# Replacements in a nanobody designed against PqqD

Target, coenzyme PQQ synthesis protein D (PqqD) from Pseudonocardiaceae: MILRLHPEVSTVDTEEAMVLVDQRSGRSWQLNRTGAVLLRTMLAGHSTEEVANQLSHWCAVPRDQAVADVDELINRLRVAGLLTRA

Starting nanobody: QVQLVESGGGLVQAGGSLRLSCAASRRLFGADYMAWFRQAPGKEREFVAKINWKDGSTTYGDSVKGRFTISRDNAEYLVYLQMDSLKPEDTAVYYCAAIQIIKPGHIQIIVSYWGQGTQVTVSS

The site combined a strand segment of PqqD, running from G26 to L31, with the following loop residue N32 and a helical surface that included G35, L38, D69, E72, L73 and R76. The nanobody met it through CDR3. Binder residues 108, 110 and 112 paired backbone to backbone with target N32, Q30 and S28, while binder residues 102 to 107 lay against the helices.

Residues are numbered sequentially along each chain, not by an antibody scheme. All structures and binding effects were predicted by computation, with no experimental measurement. Each mutant was compared with the baseline, the best design up to that point.

## I107V

I107V was predicted to be strongly deleterious. The binder's isoleucine had packed among target G35, L38, D69 and L73, whereas the valine mutant had no reliable docked structure. Valine is only one carbon shorter, which suggests that this largely nonpolar pocket needed filling to sufficient depth.

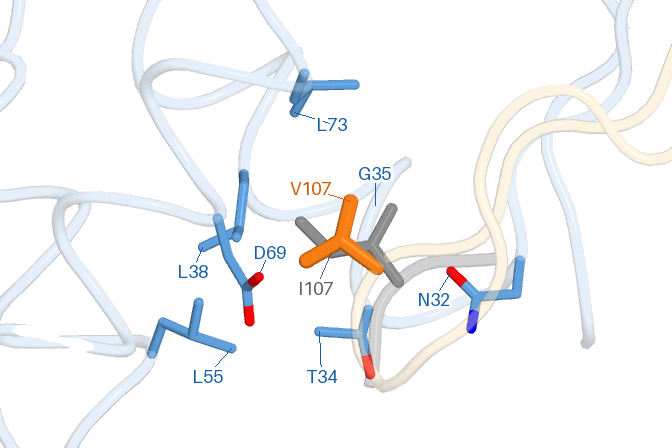
I107V with the old side chain in gray, the new one in orange and target residues, including G35, L38, D69 and L73, in blue. In every panel, a dashed line is a polar contact in that particular model; the discussion ignores those that don't recur across predictions.

## P104Y

Predicted affinity increased with P104Y. Proline had touched target D69 and E72; tyrosine kept both and extended to L73 and R76. The larger ring probably helped by covering more of the helix, even though binder I109 lost contact with target L31. This mutant became the baseline.

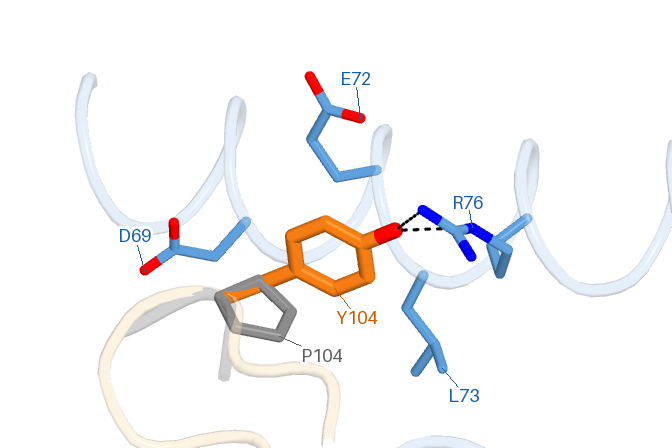
P104Y with target D69, E72, L73 and R76.

## G105V

G105V made the modelled interaction much weaker. Glycine had only grazed target D69, and with valine the complex could not be placed with confidence. A side chain branched so close to the backbone may have crowded the target or distorted this part of CDR3.

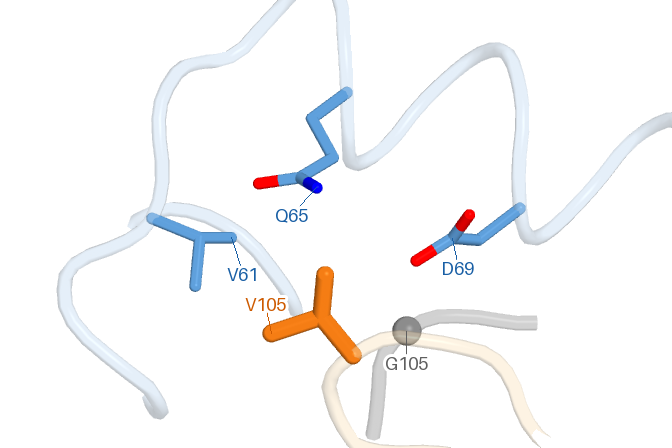
G105V near target V61, Q65 and D69.

## H106M

H106M was predicted to be neutral. Methionine, like histidine, rested against target C59 and hydrogen-bonded to N32 through its backbone, so the imidazole ring appeared dispensable. Binder V111 lost a contact with target R27, and the baseline kept histidine.

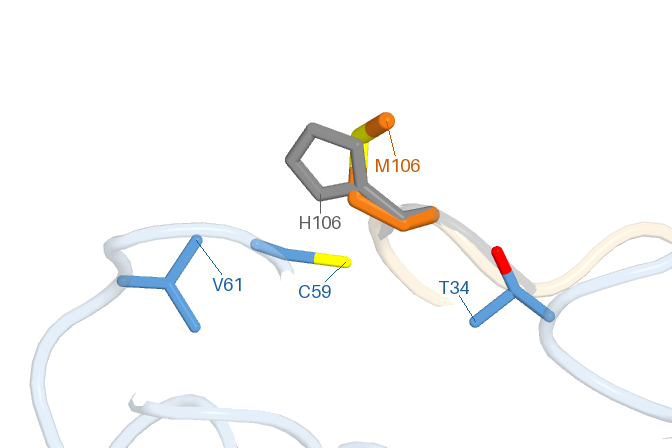
H106M near target T34, C59 and V61.

## V111T

With V111T, predicted affinity hardly moved. Valine had packed against target R27 and W29. The similarly shaped threonine stayed on W29 and formed hydrogen bonds to R27 and the S28 backbone. These may merely have repaid the cost of taking a hydroxyl out of water. Valine was retained.

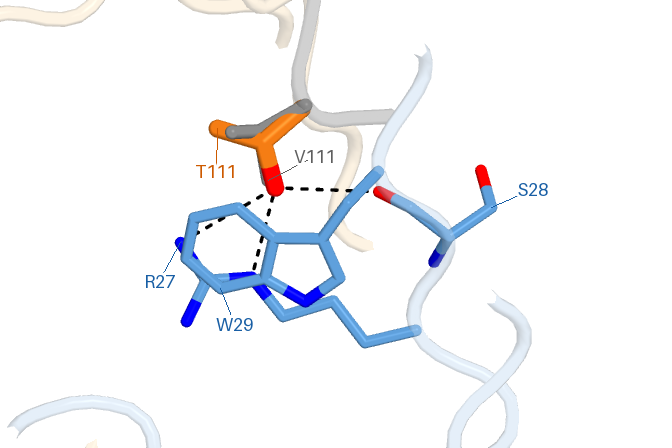
V111T beside target R27, S28 and W29.

## I107S

Predicted affinity fell sharply with I107S. Isoleucine's packing against target G35, L38, D69 and L73 gave way to a model with no dependable binding arrangement. Serine is short and polar, and presumably could not fill the pocket or cover its leucines.

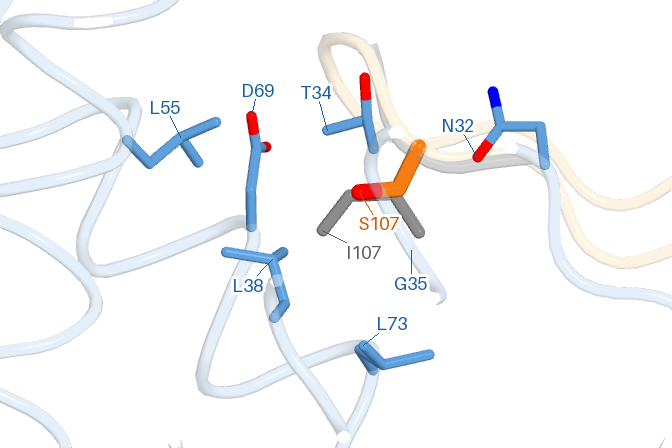
I107S with target G35, L38, D69 and L73.

## I107L

The modelled interaction got weaker with I107L. Leucine kept target L38, D69 and L73, lost G35, and reached T34 and L55; binder V111 also came away from target R27. The two side chains have the same size, so their different branching may have altered the fit, though the contacts did not establish a cause.

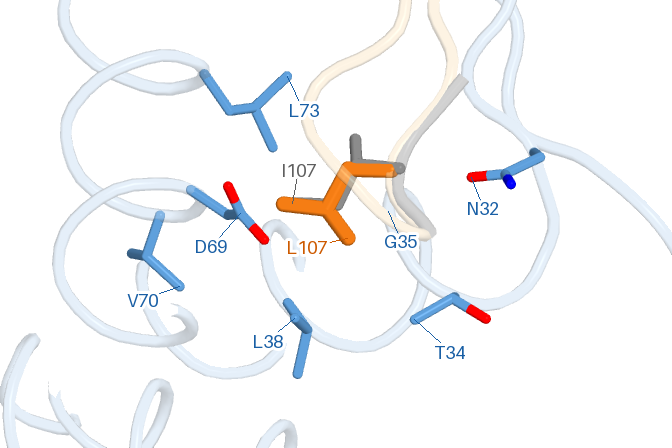
I107L among target T34, G35, L38, D69 and L73.

## I110M

I110M left predicted affinity about the same. The backbone pairing with target Q30 persisted, and methionine added side-chain packing on that residue, while binder V111 lost its R27 contact. The extra packing brought no net benefit, and the replacement was not kept.

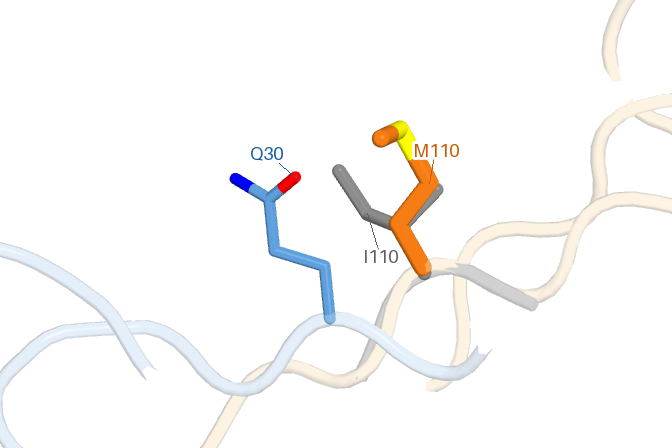
I110M opposite target Q30.

## I110N

I110N was predicted to be neutral. Asparagine made the same backbone hydrogen bond to target Q30 as isoleucine, and the contact between binder V111 and target R27 again disappeared. Tolerance of both polar and nonpolar residues suggested that position 110 contributed mainly through its backbone. Isoleucine stayed.

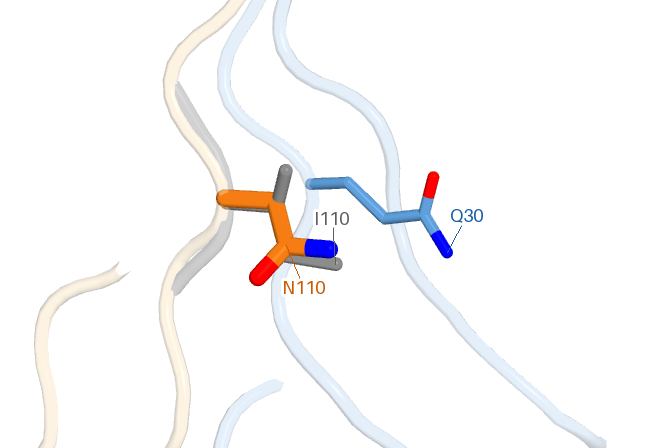
I110N opposite target Q30.

## Q108S

The modelled interaction was essentially unchanged by Q108S. Serine preserved the backbone hydrogen bonds and packing that glutamine had made with target N32, although binder I109 lost touch with target L73. The long amide side chain seemed unnecessary, but shortening it did not improve on the baseline.

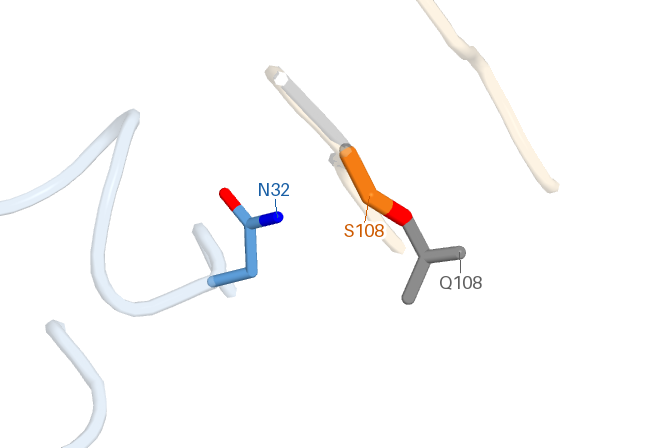
Q108S beside target N32.

## S112Y

S112Y was predicted to be beneficial. Serine had bonded to target S28 through both backbone and side chain, and tyrosine kept only the backbone bond. Binder V111 also lost its packing on target R27, so the contacts did not explain the gain. The baseline became P104Y+S112Y.

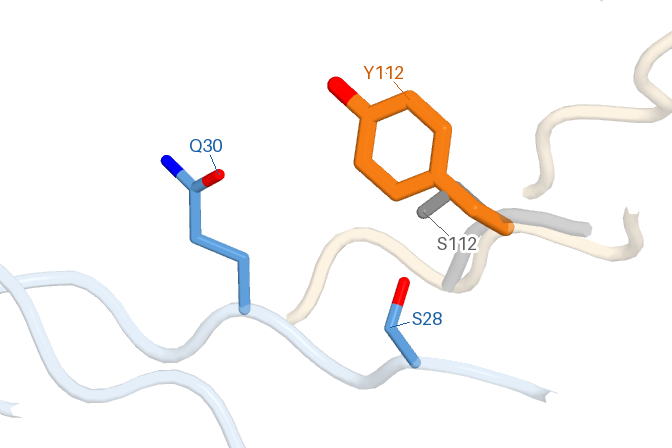
S112Y near target S28 and Q30.

## I107M

Predicted affinity decreased with I107M. Methionine retained target G35, L38, D69 and L73 and additionally reached T34, L55 and V70. Touching more of the pocket did not amount to a better fit, perhaps because a flexible, unbranched chain pays more to be held still.

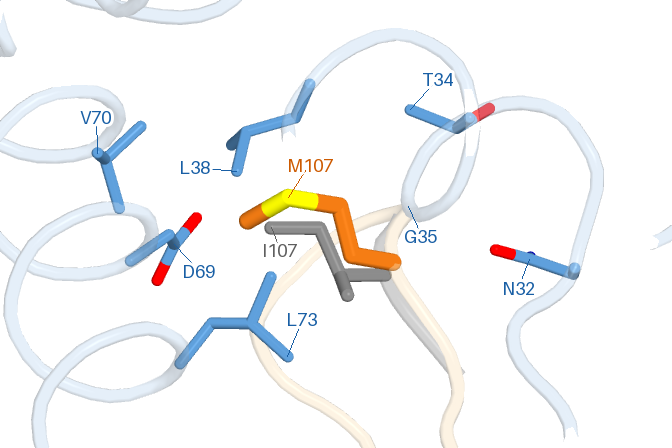
I107M among target T34, G35, L38, D69, V70 and L73.

## G105Y

G105Y weakened the modelled interaction. In place of glycine's marginal contact with target D69, tyrosine packed against Q65. Together with the valine result, this suggested that the loop accommodated bulk poorly here, even when the side chain found a partner.

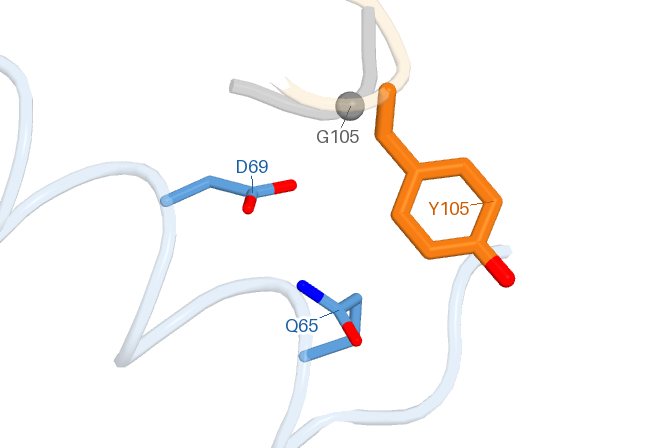
G105Y near target Q65 and D69.

## I107L in the P104Y+S112Y background

Here I107L was predicted to be neutral. Leucine again gave up target G35 and gained T34 and L55, this time also reaching V70 while keeping L38, D69 and L73. Its earlier penalty therefore seemed to depend on the background or on variation between predictions. The baseline retained isoleucine.

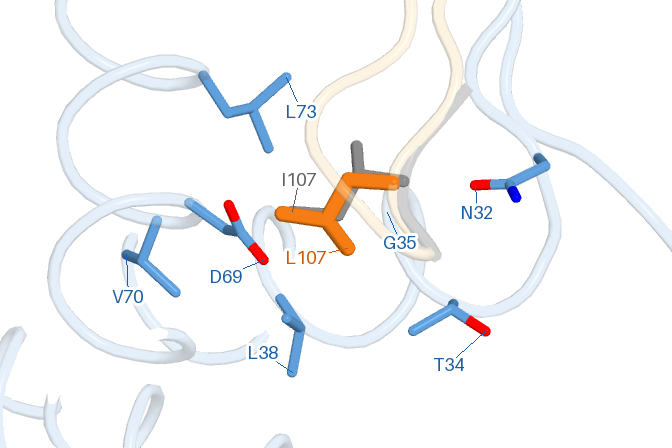
I107L with target T34, G35, L38, D69, V70 and L73.

## Y112V

Y112V was predicted to be deleterious. Both residues made the same backbone hydrogen bond to target S28, leaving the difference unexplained by contacts. Tyrosine had now outperformed serine and valine, so its size or aromatic ring may have mattered indirectly. It remained in the baseline.

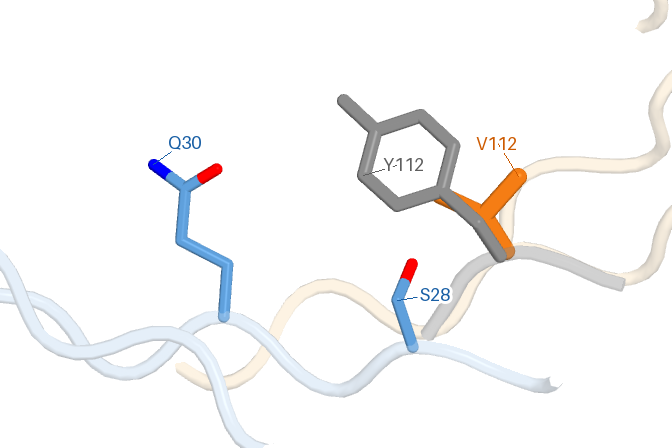
Y112V near target S28 and Q30.

## Y113D

The modelled interaction got stronger with Y113D. Tyrosine had simply packed against target R27, whereas aspartate kept that contact and added a salt bridge. Pairing a negative charge with the arginine was the likely source of the gain. The baseline became P104Y+S112Y+Y113D.

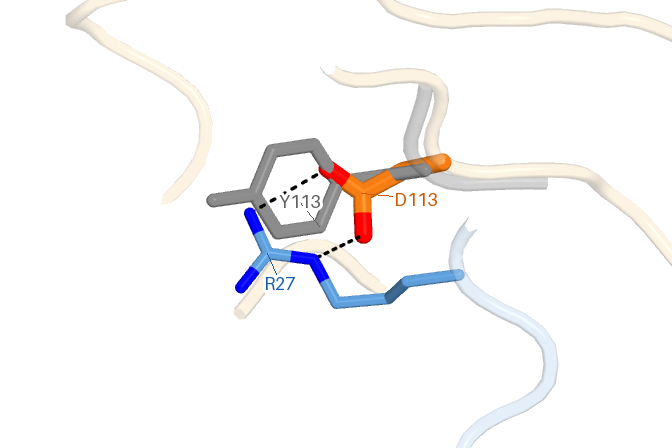
Y113D beside target R27.

## G105S

G105S had little effect on predicted affinity. Serine hydrogen-bonded to target D69, which glycine had scarcely reached. Binder Y104 gained a hydrogen bond to the L73 backbone but lost its packing on L73 and R76, along with a hydrogen bond to R76 present in this baseline. Binder H106 gained a backbone bond to target T34, and I109 regained target L31. These changes may have cancelled out, and glycine was kept.

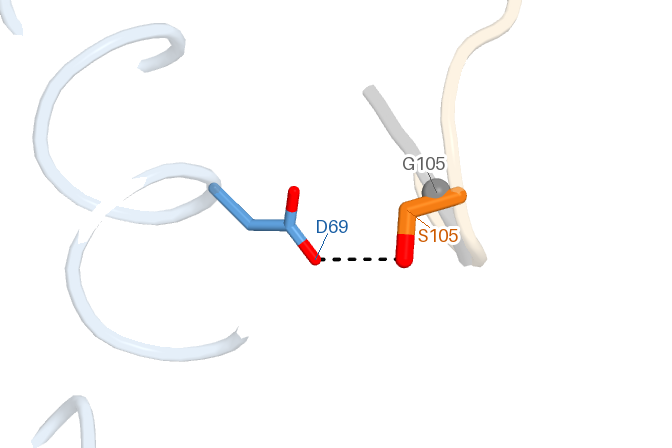
G105S beside target D69.

## I107L in the P104Y+S112Y+Y113D background

On this baseline, I107L made no clear difference to the modelled interaction. Leucine once more traded target G35 for T34, L55 and V70, holding on to L38, D69 and L73. It appeared to be a workable occupant of the pocket, but never surpassed isoleucine and was not adopted.

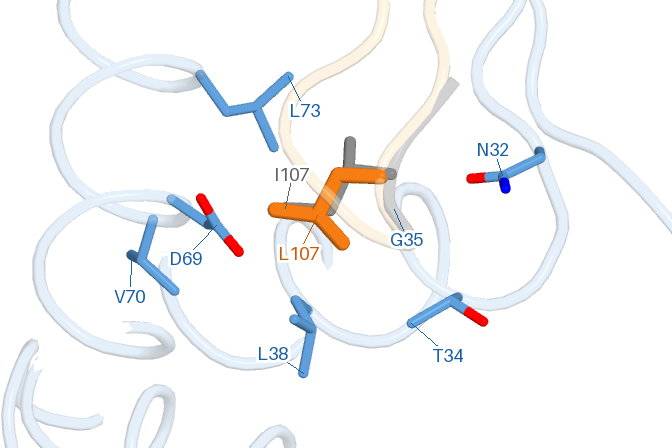
I107L near target T34, G35, L38, D69, V70 and L73.

## I107Y

I107Y lowered predicted affinity. Tyrosine kept target D69 and L73 and hydrogen-bonded to the L73 backbone, but lost G35 and L38. Binder H106 gained a backbone bond to target T34, while Y104 lost its packing on L73 and all its contacts with R76. The ring was probably too bulky to sit as isoleucine did and may have displaced Y104.

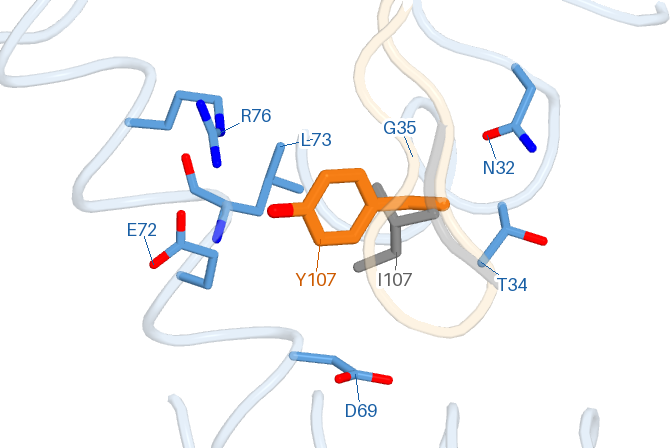
I107Y with target G35, D69, E72, L73 and R76.

## The final design: P104Y+S112Y+Y113D

Best design: QVQLVESGGGLVQAGGSLRLSCAASRRLFGADYMAWFRQAPGKEREFVAKINWKDGSTTYGDSVKGRFTISRDNAEYLVYLQMDSLKPEDTAVYYCAAIQIIKYGHIQIIVYDWGQGTQVTVSS

With these replacements carried forward, the modelled interaction was much stronger than at the start, and the interface was predicted with confidence. Binder Y104 packed along target D69, E72, L73 and R76 and hydrogen-bonded to R76. At the other end of CDR3, D113 paired with target R27, and the adjacent framework residue W114 hydrogen-bonded to S28.

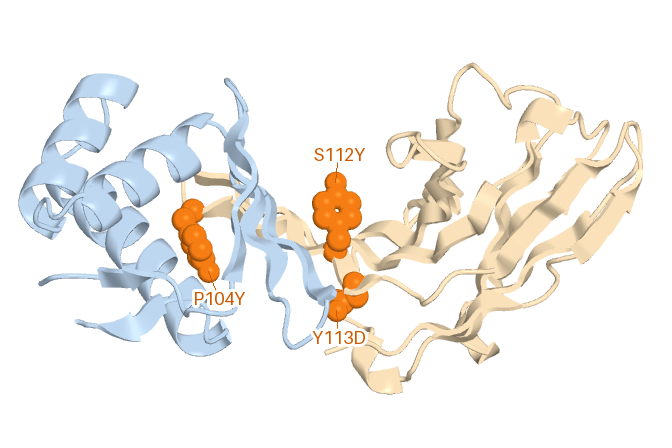
The final complex, with the target in pale blue, the binder in pale orange and side chains that differ from the start as orange spheres.

## What the predictions favored against PqqD

On the helical surface, the predictions favored a branched aliphatic residue at binder position 107, seated against target L38, D69 and L73. Isoleucine was the most dependable, with leucine matching it in some backgrounds. Valine and serine were the substitutions most worth avoiding, and methionine and tyrosine also lowered predicted affinity. Position 104 favored tyrosine reaching to target R76, while 105 favored a small residue, glycine or serine, over valine or tyrosine.

Along the strand, the models consistently paired the backbone of binder positions 108, 110 and 112 with target N32, Q30 and S28. The side chains tried at 106, 108, 110 and 111 were tolerated without gain. Binder I102, on target R76, and I109, on W29 and L73, supplied packing but were never varied. Position 112 favored tyrosine for reasons that remained unclear, and 113 favored an acidic side chain, aspartate, facing target R27.